# Side-chain replacements in a nanobody against a protein-tyrosine-phosphatase

Target, a protein-tyrosine-phosphatase: MIKILFICHGNICRSPMAEFVLKDMVKTKNIQDQFFIASAATSTEEIGNPVHYGTRDKLAHYGISVAGKTAVRMKKQDYEAYDYLIGMDSANIRNMLRITGGDPSHKIYKLLEFAGSARDIADPWYTGNFDATYEDIVEGCEALLQGLQSTPPSPCKTKKPDEKEKKLPHSKSKN

Starting nanobody, numbered sequentially along the chain: DVQLVESGGGLVQPGGSLRLSCAASESIDDSFTMAWYRQGPGEQRELVAVIYSEGIIDYADSVKGRFTISRDNAKNMVYLLMSNLRPEDTAVYYCNRGPFGPWGQGTQVTVSS

In silico complex, binder last:
């Protein structure tokens, strides 16, 4: 099982969009049982709030429900609980590294890096443009999934035999 | 597609220094994350150092204080300066721009008395 945590500043626009887009992709391919997908925030500003209406409405256009998702904070223990911690922009990366205290297993990436791009995904909270954000997120999620299915993840896997008793899944994002 | 070519490896005595270079075939900028990995005899490839966009750097615990990653975007180069080398640093060193590649051919570093 591959465990993926998407992160953005507030966990109401970009990272929930990525979570539910990827959930829909794996469900459509009948491989959802191979993945655990969640999302979280680097800040506390929106904790407990539902997905932003712009993201909700954009995804609803494609038949994707975000019902039940509320914003939650990324925690230090998420580093050990997930295989990938994926931010939307460089500020997310900086803040994730601050929360985790480092990235010794190289789990932290920007989403579009999987598509070979250094671009940030713009925050539609500020731009108002949920269409452009959706297109970038789909591009990143498609590339991520394609790489996971055809190429093994980075060979740099944990050198530390870390305890097996596990970190809890962060999100209650059951469809 | 970008190609990555590592160089600067060789045979060195314990306590010695080497500077590895990674040349990219296309322009890279500060926005790309670049990393060095190594694979020792009979071992899995492991992360050594990573330089993120905006210049944030992280190191494997085993090399902290001895290795320094840097980049020169004008030359499309990423470097790994290795100091105080130990026999357990013996490995093929690879540079990388992403979780799924591309990978270079690697450069052999051998630390032997």
């Amino acid at each position: 099982m591959i465990k993926i945590l998407f992160i953005c500043h507030g966990n109401i626009c970009r990272s929930p969009m990525a979570e539910f887009v990827l959930k829909d992709m794996v469900k459509t391919k009948n491989i959802q049982d191979q993945f655990f997908i969640a999302s979280a925030a680097t800040s506390t500003e929106e904790i407990g709030n539902p997905v932003h209406y712009g993201t909700r409405d954009k995804l609803a256009h494609y038949g994707i429900s975000v019902a039940g998702k509320t914003a939650v904070r990324m925690k230090k223990q998420d580093y050990e609980a997930y295989d990938y911690l994926i931010g939307m922009d460089s500020a997310n990366i900086r803040n994730m590294l601050r929360i985790t205290g480092g990235d010794p297993s190289h789990k932290i990436y920007k989403l579009l890096e999987f598509a070979g791009s250094a671009r940030d995904i713009a925050d539609p909270w500020y731009t108002g443009n949920f269409d452009a954000t959706y297109e970038d997120i789909v591009e990143g999620c498609e590339a991520l999934l394609q790489g996971l299915q055809s190429t093994p993840p980075s060979p740099c896997k944990t050198k530390k035999p870390d305890e097996k008793e596990k970190k809890l899944p962060h999100s209650k994002s059951k469809n | 597609d970008v190609q990555l070519v590592e160089s600067g490896g060789g045979l060195v005595q314990p306590g010695g220094s080497l500077r590895l270079s990674c040349a990219a075939s296309e322009s890279i900028d500060d926005s790309f994350t670049m990393a060095w990995y190594r694979q020792g005899p009979g071992e899995q490839r492991e992360l050594v150092a990573v330089i993120y966009s905006e210049g944030i750097i992280d190191y494997a615990d085993s090399v902290k204080g001895r290795f320094t990653i840097s980049r020169d975007n004008a030359k499309n180069m990423v470097y790994l300066l290795m100091s105080n080398l130990r026999p357990e640093d013996t490995a093929v060193y690879y540079c990388n721009r992403g979780p799924f590649g591309p990978w270079g051919q690697g450069t052999q570093v051998t630390v032997s008395s």

All structures and binding outcomes described here come from computation, and none has been measured.

## 1. p.Tyr52Gly

The short version for p.Tyr52Gly: much worse predicted binding than the starting design, which serves as the baseline. Tyr52, in the binder's CDR2 loop, rests against the target's helical Ile93 and Leu97 and hydrogen-bonds to its Asp103. Glycine offers neither the ring nor the hydroxyl, a plausible reason why the variant has no reliably modelled complex.

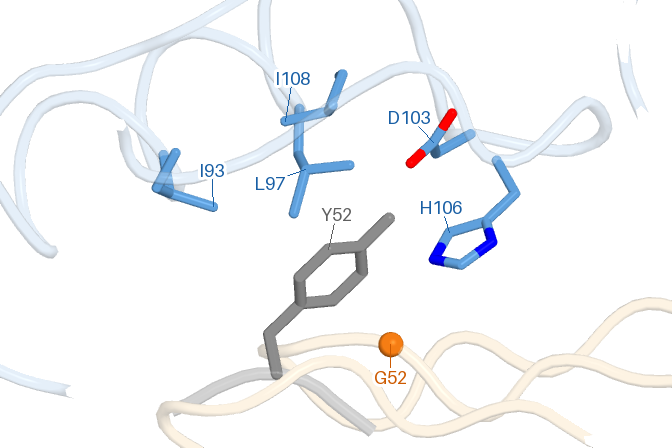
p.Tyr52Gly near target Ile93, Leu97 and Asp103, with the old side chain gray, the new orange and the target's residues blue. The close-ups each come from a single predicted structure, whose polar contacts are dashed; only those that persist from model to model count as bonds in the text.

## 2. p.Pro99Asp

On the matter of p.Pro99Asp, predicted binding suffers severely. Pro99, in the binder's CDR3, lies against the target's aromatic Tyr109 and Phe114. With aspartate, no dependable binding geometry emerges. A carboxylate is probably costly to bury against these rings, and the loop also loses proline's rigidity.

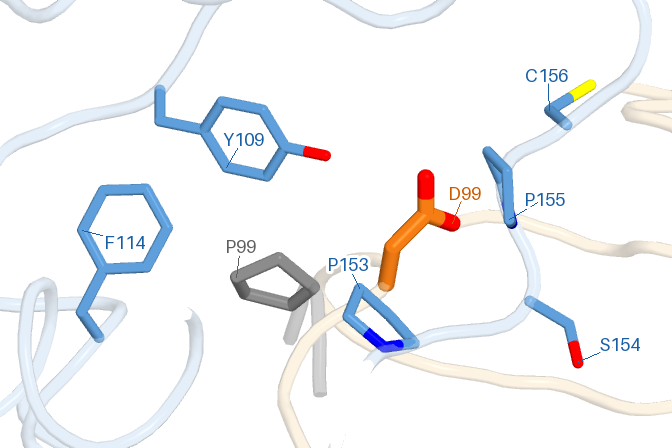
p.Pro99Asp near target Tyr109 and Phe114.

## 3. p.Glu54Asn + p.Ile56Tyr

What p.Glu54Asn + p.Ile56Tyr produces, where the target is concerned, is far weaker predicted binding. Both CDR2 residues meet the target's Arg94 in the baseline, Glu54 through a salt bridge and Ile56 through packing. The variant removes a charge and adds bulk at once, and its placement becomes uncertain. Neither replacement can be blamed individually.

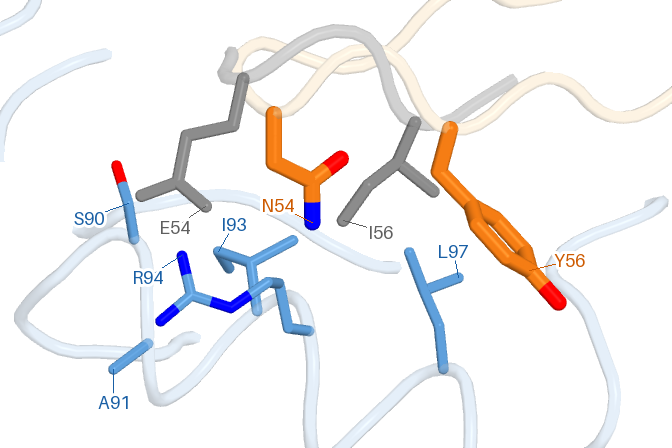
p.Glu54Asn + p.Ile56Tyr near target Ser90, Arg94 and Leu97.

## 4. p.Tyr52Phe + p.Ser53Tyr + p.Glu54Tyr

The combination p.Tyr52Phe + p.Ser53Tyr + p.Glu54Tyr is predicted, relative to the baseline, to be highly detrimental to binding. These CDR2 positions originally hydrogen-bond to the target's Asp103 and Ser90 and form the salt bridge with its Arg94, respectively. The variant yields no trustworthy complex, and lost polar interactions, crowding by the added rings, or both could be responsible.

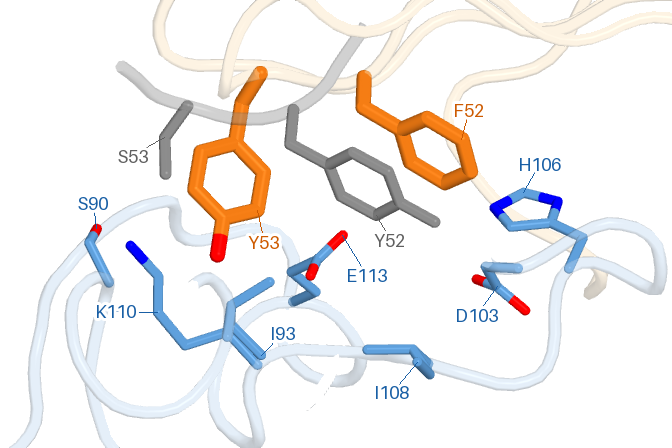
p.Tyr52Phe and p.Ser53Tyr near target Ser90, Ile93, Asp103 and Lys110.

## 5. p.Phe100Lys

The short version for p.Phe100Lys: much worse binding is expected. Phe100, in CDR3, sits against a largely nonpolar patch formed by the target's Phe114, Gly147, Leu148 and Pro153. Lysine exchanges a flat ring for a flexible, charged chain that presumably suits this surface poorly, and the variant cannot be placed with confidence.

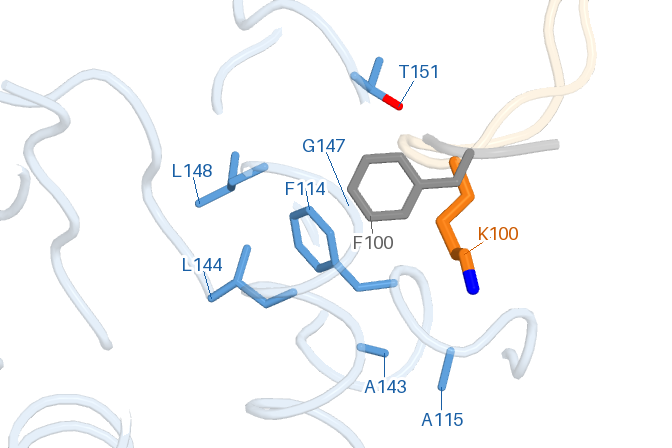
p.Phe100Lys near target Phe114, Gly147 and Leu148.

## 6. p.Tyr52Asp + p.Phe100Tyr

On the matter of p.Tyr52Asp + p.Phe100Tyr, computed binding suffers heavily, and no credible arrangement is found. Aspartate removes the CDR2 ring from the target's Ile93 and Leu97 and could repel its Asp103. Tyrosine adds a hydroxyl to the CDR3 ring that meets target Phe114 and Leu148. Variant 1 suggests that losing Tyr52 could suffice, so the effect of Tyr100 remains unknown.

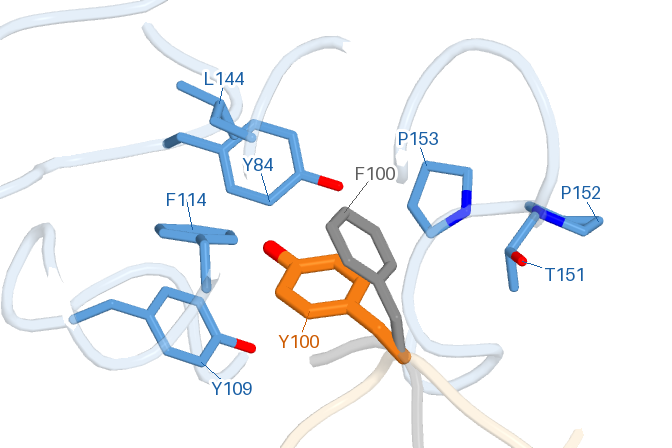
p.Phe100Tyr laid onto the earlier design's pose, near target Tyr84, Phe114 and Leu144.

## 7. p.Ile56Ala

What p.Ile56Ala produces at the target is weaker predicted binding. The binder's Ile56 packs against target Arg94, whereas alanine merely grazes Leu97 on the same helix. Arginine has a hydrocarbon stem as well as a charged tip, and a methyl group is probably too short to pack against it.

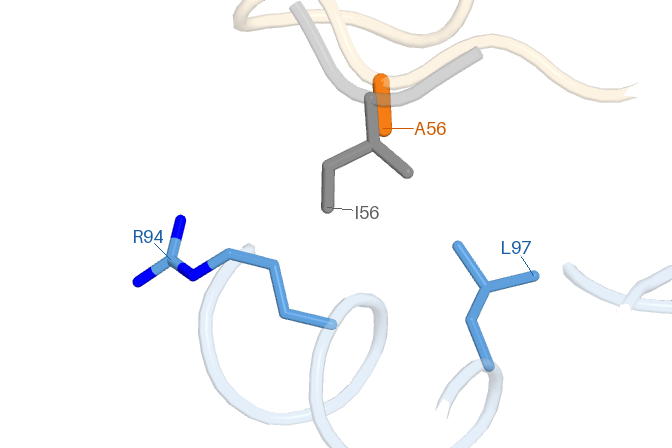
p.Ile56Ala near target Arg94 and Leu97.

## 8. p.Ser31Gly

Relative to the baseline, p.Ser31Gly is predicted to benefit binding, and the variant becomes the new baseline. Ser31, in CDR1, rests on the target's loop residue Ala118, while glycine only brushes Ala118 and Lys110. These faint contacts do not explain the gain, although glycine may let the backbone settle more comfortably.

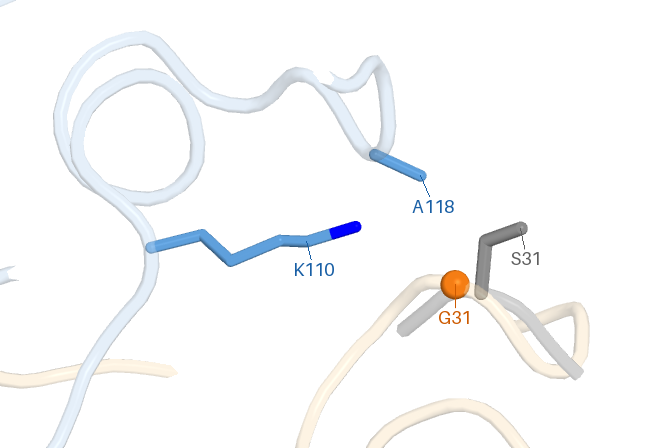
p.Ser31Gly near target Lys110 and Ala118.

## 9. p.Phe100Ile

The short version for p.Phe100Ile: worse predicted binding. In the current baseline, the binder's Phe100 spans target Tyr84, Phe114, Gly147, Leu148 and Thr151, but isoleucine reaches only Phe114 and Gly147. Elsewhere, binder Pro99 gains packing against target Glu113, and binder Ile56 leaves target Leu97. Nonpolar character alone seems insufficient here without the breadth of the ring.

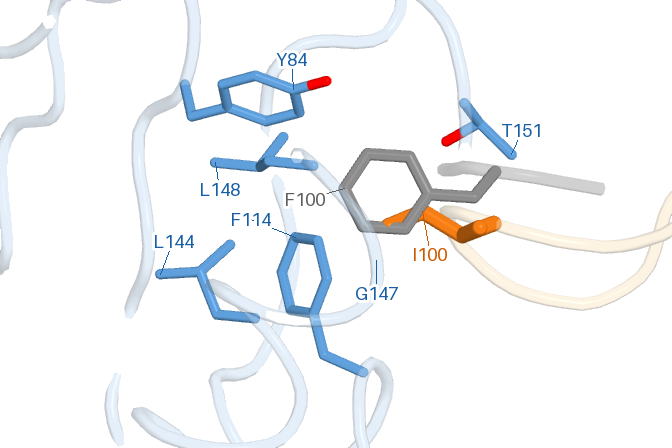
p.Phe100Ile near target Tyr84, Phe114, Gly147, Leu148 and Thr151.

## 10. p.Gly98Trp + p.Pro99Met

On the matter of p.Gly98Trp + p.Pro99Met, modelled binding suffers greatly. In CDR3, Gly98 skims the target's Tyr109, and the much larger tryptophan adds only a slight touch on Glu113. Methionine gives up proline's packing against target Tyr109 and Phe114 for a backbone hydrogen bond to Tyr109 and contact with Pro155. The binder shifts, and its Asp58 meets target Gly102. The new contacts apparently fail to compensate, though the two replacements cannot be judged separately.

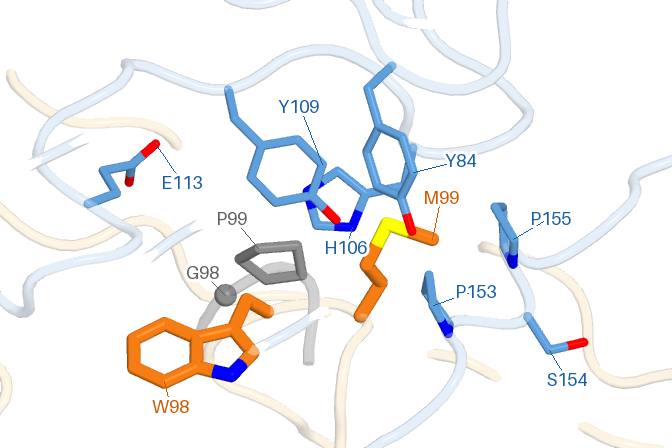
p.Gly98Trp + p.Pro99Met near target Tyr109, Glu113 and Pro155.

## 11. p.Asp29Glu

What p.Asp29Glu produces is essentially unaltered predicted binding, so the baseline stands. Asp29, in CDR1, only grazes the target's Ala118, and glutamate makes no lasting contact. A replacement that keeps the charge at the rim of the interface appears to have little to gain or lose.

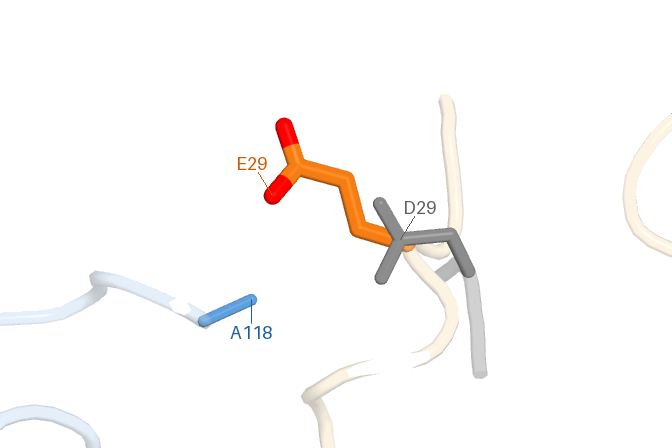
p.Asp29Glu near target Ala118.

## 12. p.Tyr52Met

Against the baseline, p.Tyr52Met is expected to be strongly detrimental to binding. The binder's Tyr52 packs against target Ile93, Leu97 and Asp103 and hydrogen-bonds to the last. Methionine is sizeable and nonpolar, yet gives no reliable complex. Together with variant 1, this suggests that the site needs the rigid ring, the hydroxyl or both.

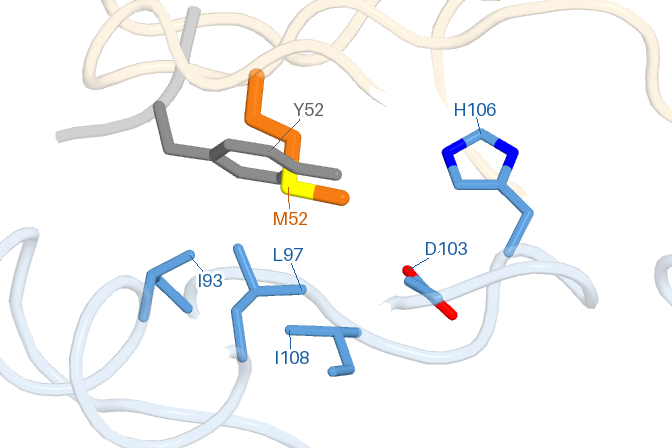
p.Tyr52Met near target Ile93, Leu97 and Asp103.

## 13. p.Asp29Glu + p.Glu54Gly + p.Asp58Ser

The short version for p.Asp29Glu + p.Glu54Gly + p.Asp58Ser: better predicted binding, and all three replacements enter the baseline. Position 29 still just brushes the target's Ala118. Gly54 gives up the salt bridge with target Arg94 and retains only a trace of the packing against Ser90. Ser58 loses aspartate's hydrogen bond to the target's Asp103 backbone and barely reaches that residue.

The binder shifts, and its Ser53 gains a hydrogen bond to target Lys110, while framework Tyr37 and Leu47 lose packing against target His106 and Pro104, respectively. Removing an acid near Asp103 or loosening CDR2 may help, but neither effect is isolated. The salt bridge is evidently dispensable in this combination.

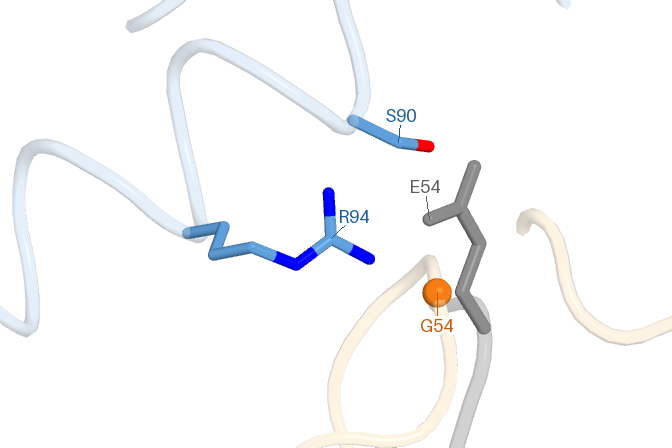
p.Glu54Gly near target Ser90 and Arg94.

## 14. p.Gly31Thr

On the matter of p.Gly31Thr, predicted binding suffers. In the present baseline, the backbone of binder Gly31 hydrogen-bonds to target Lys110. Threonine packs against Ala118 instead, and the binder shifts, bringing its Leu47 onto target Pro104. Threonine's branching close to the backbone may restrict CDR1 unfavorably.

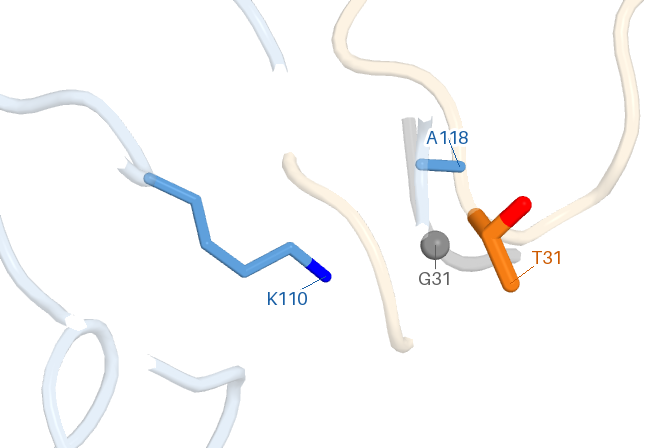
p.Gly31Thr near target Lys110 and Ala118.

## 15. p.Gly101Thr

What p.Gly101Thr produces, where the target is concerned, is about the same computed binding, and it is not retained. Neither residue at this CDR3 position holds a steady contact with the target. Although it adjoins the binder's Phe100, the position appears to lie outside the working interface.

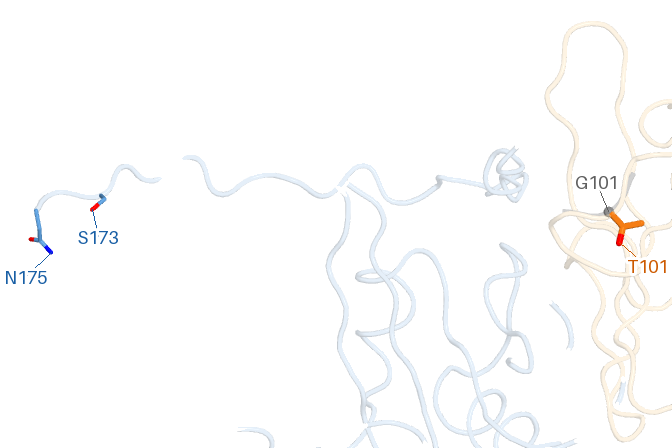
p.Gly101Thr with target Ser173 and Asn175.

## 16. p.Gly31Glu

Relative to the baseline, p.Gly31Glu is predicted to be roughly neutral for binding, so Gly31 stays. Glutamate loses the backbone hydrogen bond to target Lys110 and only skims Ala118. As the binder shifts, its Arg45 and Leu47 gain packing against target Pro155 and Pro104, its Ile56 leaves target Leu97, and its Ser53 bonds to target Ser90 through the backbone instead.

These changes may offset one another. Since glutamate is tolerated, neither size nor the lost Lys110 bond alone accounts for the threonine result.

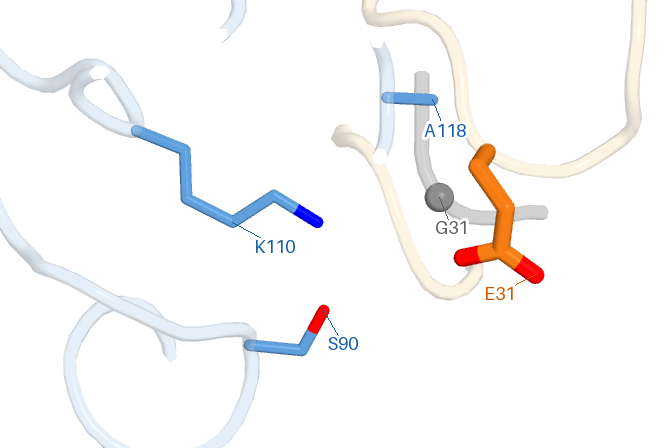
p.Gly31Glu near target Ser90, Lys110 and Ala118.

## 17. p.Phe32Leu

The short version for p.Phe32Leu: better binding is predicted, making this the new baseline. Phe32, in CDR1, lies along the target's Gly116, Ser117 and Ala118. Leucine keeps those contacts and also reaches Glu113, which suggests that the smaller side chain fits this loop more closely.

Binder Glu29 now packs against target Ser117 and hydrogen-bonds to the Ala118 backbone, and binder Leu47 regains target Pro104. In exchange, binder Gly31 and Ser53 lose hydrogen bonds to target Lys110 and Ser90, respectively, and binder Tyr37 leaves target Cys156.

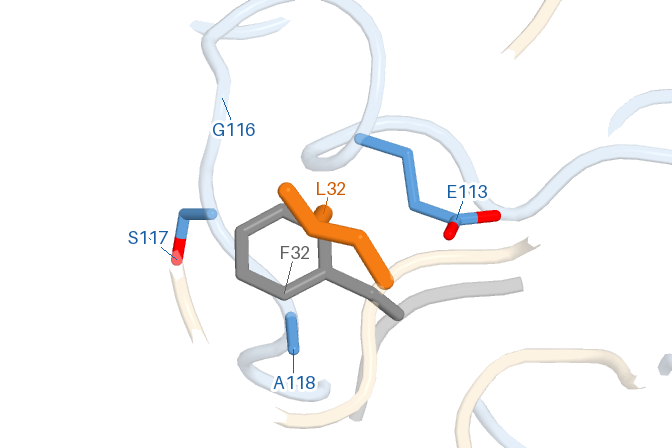
p.Phe32Leu near target Glu113, Gly116, Ser117 and Ala118.

## 18. p.Ser53Thr + p.Ser58Tyr

On the matter of p.Ser53Thr + p.Ser58Tyr, predicted binding improves, and both CDR2 replacements are kept. Thr53 preserves serine's hydrogen bond to target Lys110 and trades those to Ser90 and Ala118 for packing against Lys110, Glu113 and Ala118. Where Ser58 scarcely meets the target's Gly102 and Asp103, Tyr58 lies against both and against Pro104. Binder Thr33 loses a backbone hydrogen bond to target Glu113. Fuller packing plausibly explains the gain, but the share of each replacement is unknown.

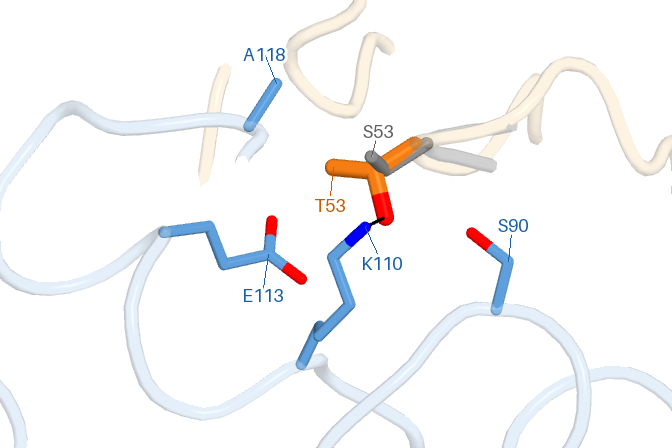
p.Ser53Thr near target Ser90, Lys110, Glu113 and Ala118.

## What the target asks of a binder

The best design overall is variant 18, which carries p.Asp29Glu + p.Ser31Gly + p.Phe32Leu + p.Ser53Thr + p.Glu54Gly + p.Ser58Tyr, with position 58 originally an aspartate. It is predicted to bind far better than the starting nanobody, through a confidently modelled interface.

Final sequence: DVQLVESGGGLVQPGGSLRLSCAASESIEDGLTMAWYRQGPGEQRELVAVIYTGGIIYYADSVKGRFTISRDNAKNMVYLLMSNLRPEDTAVYYCNRGPFGPWGQGTQVTVSS

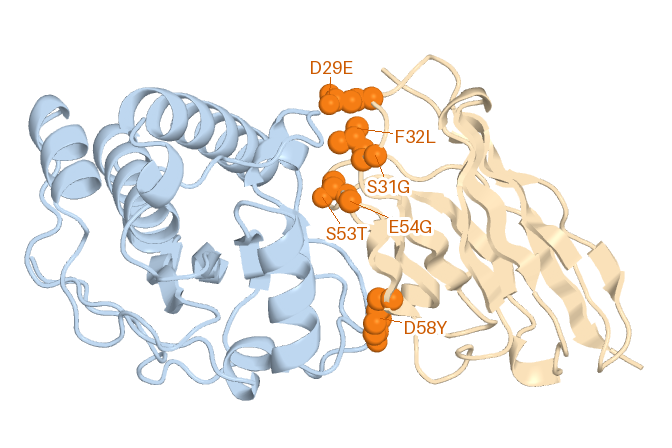
The final complex, with the target pale blue, the binder pale orange and side chains that differ from the start as orange spheres.

The predictions favor keeping the binder's Tyr52, Pro99 and Phe100 as anchors. Tyr52 sets a ring against target Ile93, Leu97 and Ile108 and a hydroxyl by Asp103. Pro99 offers a compact, nonpolar surface to target Tyr84, Tyr109 and Phe114. Phe100 spreads a broad ring over target Phe114, Leu144, Gly147, Leu148 and Thr151. Binder position 56 also appears to need more than a methyl group, with isoleucine reaching target Ile93 and Arg94.

Around these anchors, the predictions favor close fit: binder Leu32 along the target loop from Gly116 to Ala118 and, as a pair, binder Thr53 at target Lys110 and binder Tyr58 over target Gly102 to Pro104. Glycine or glutamate suits binder position 31, and position 54 can do without its salt bridge in the combination tested. The hydrogen bonds from binder Thr33 to target Glu113 and from binder Tyr37 to target His106 persist, although their importance is untested.

The predictions disfavor removing the binder's Tyr52 ring, placing aspartate at 99 or lysine at 100, shrinking Ile56 or Phe100, putting threonine at 31, and enlarging 98 and 99 together.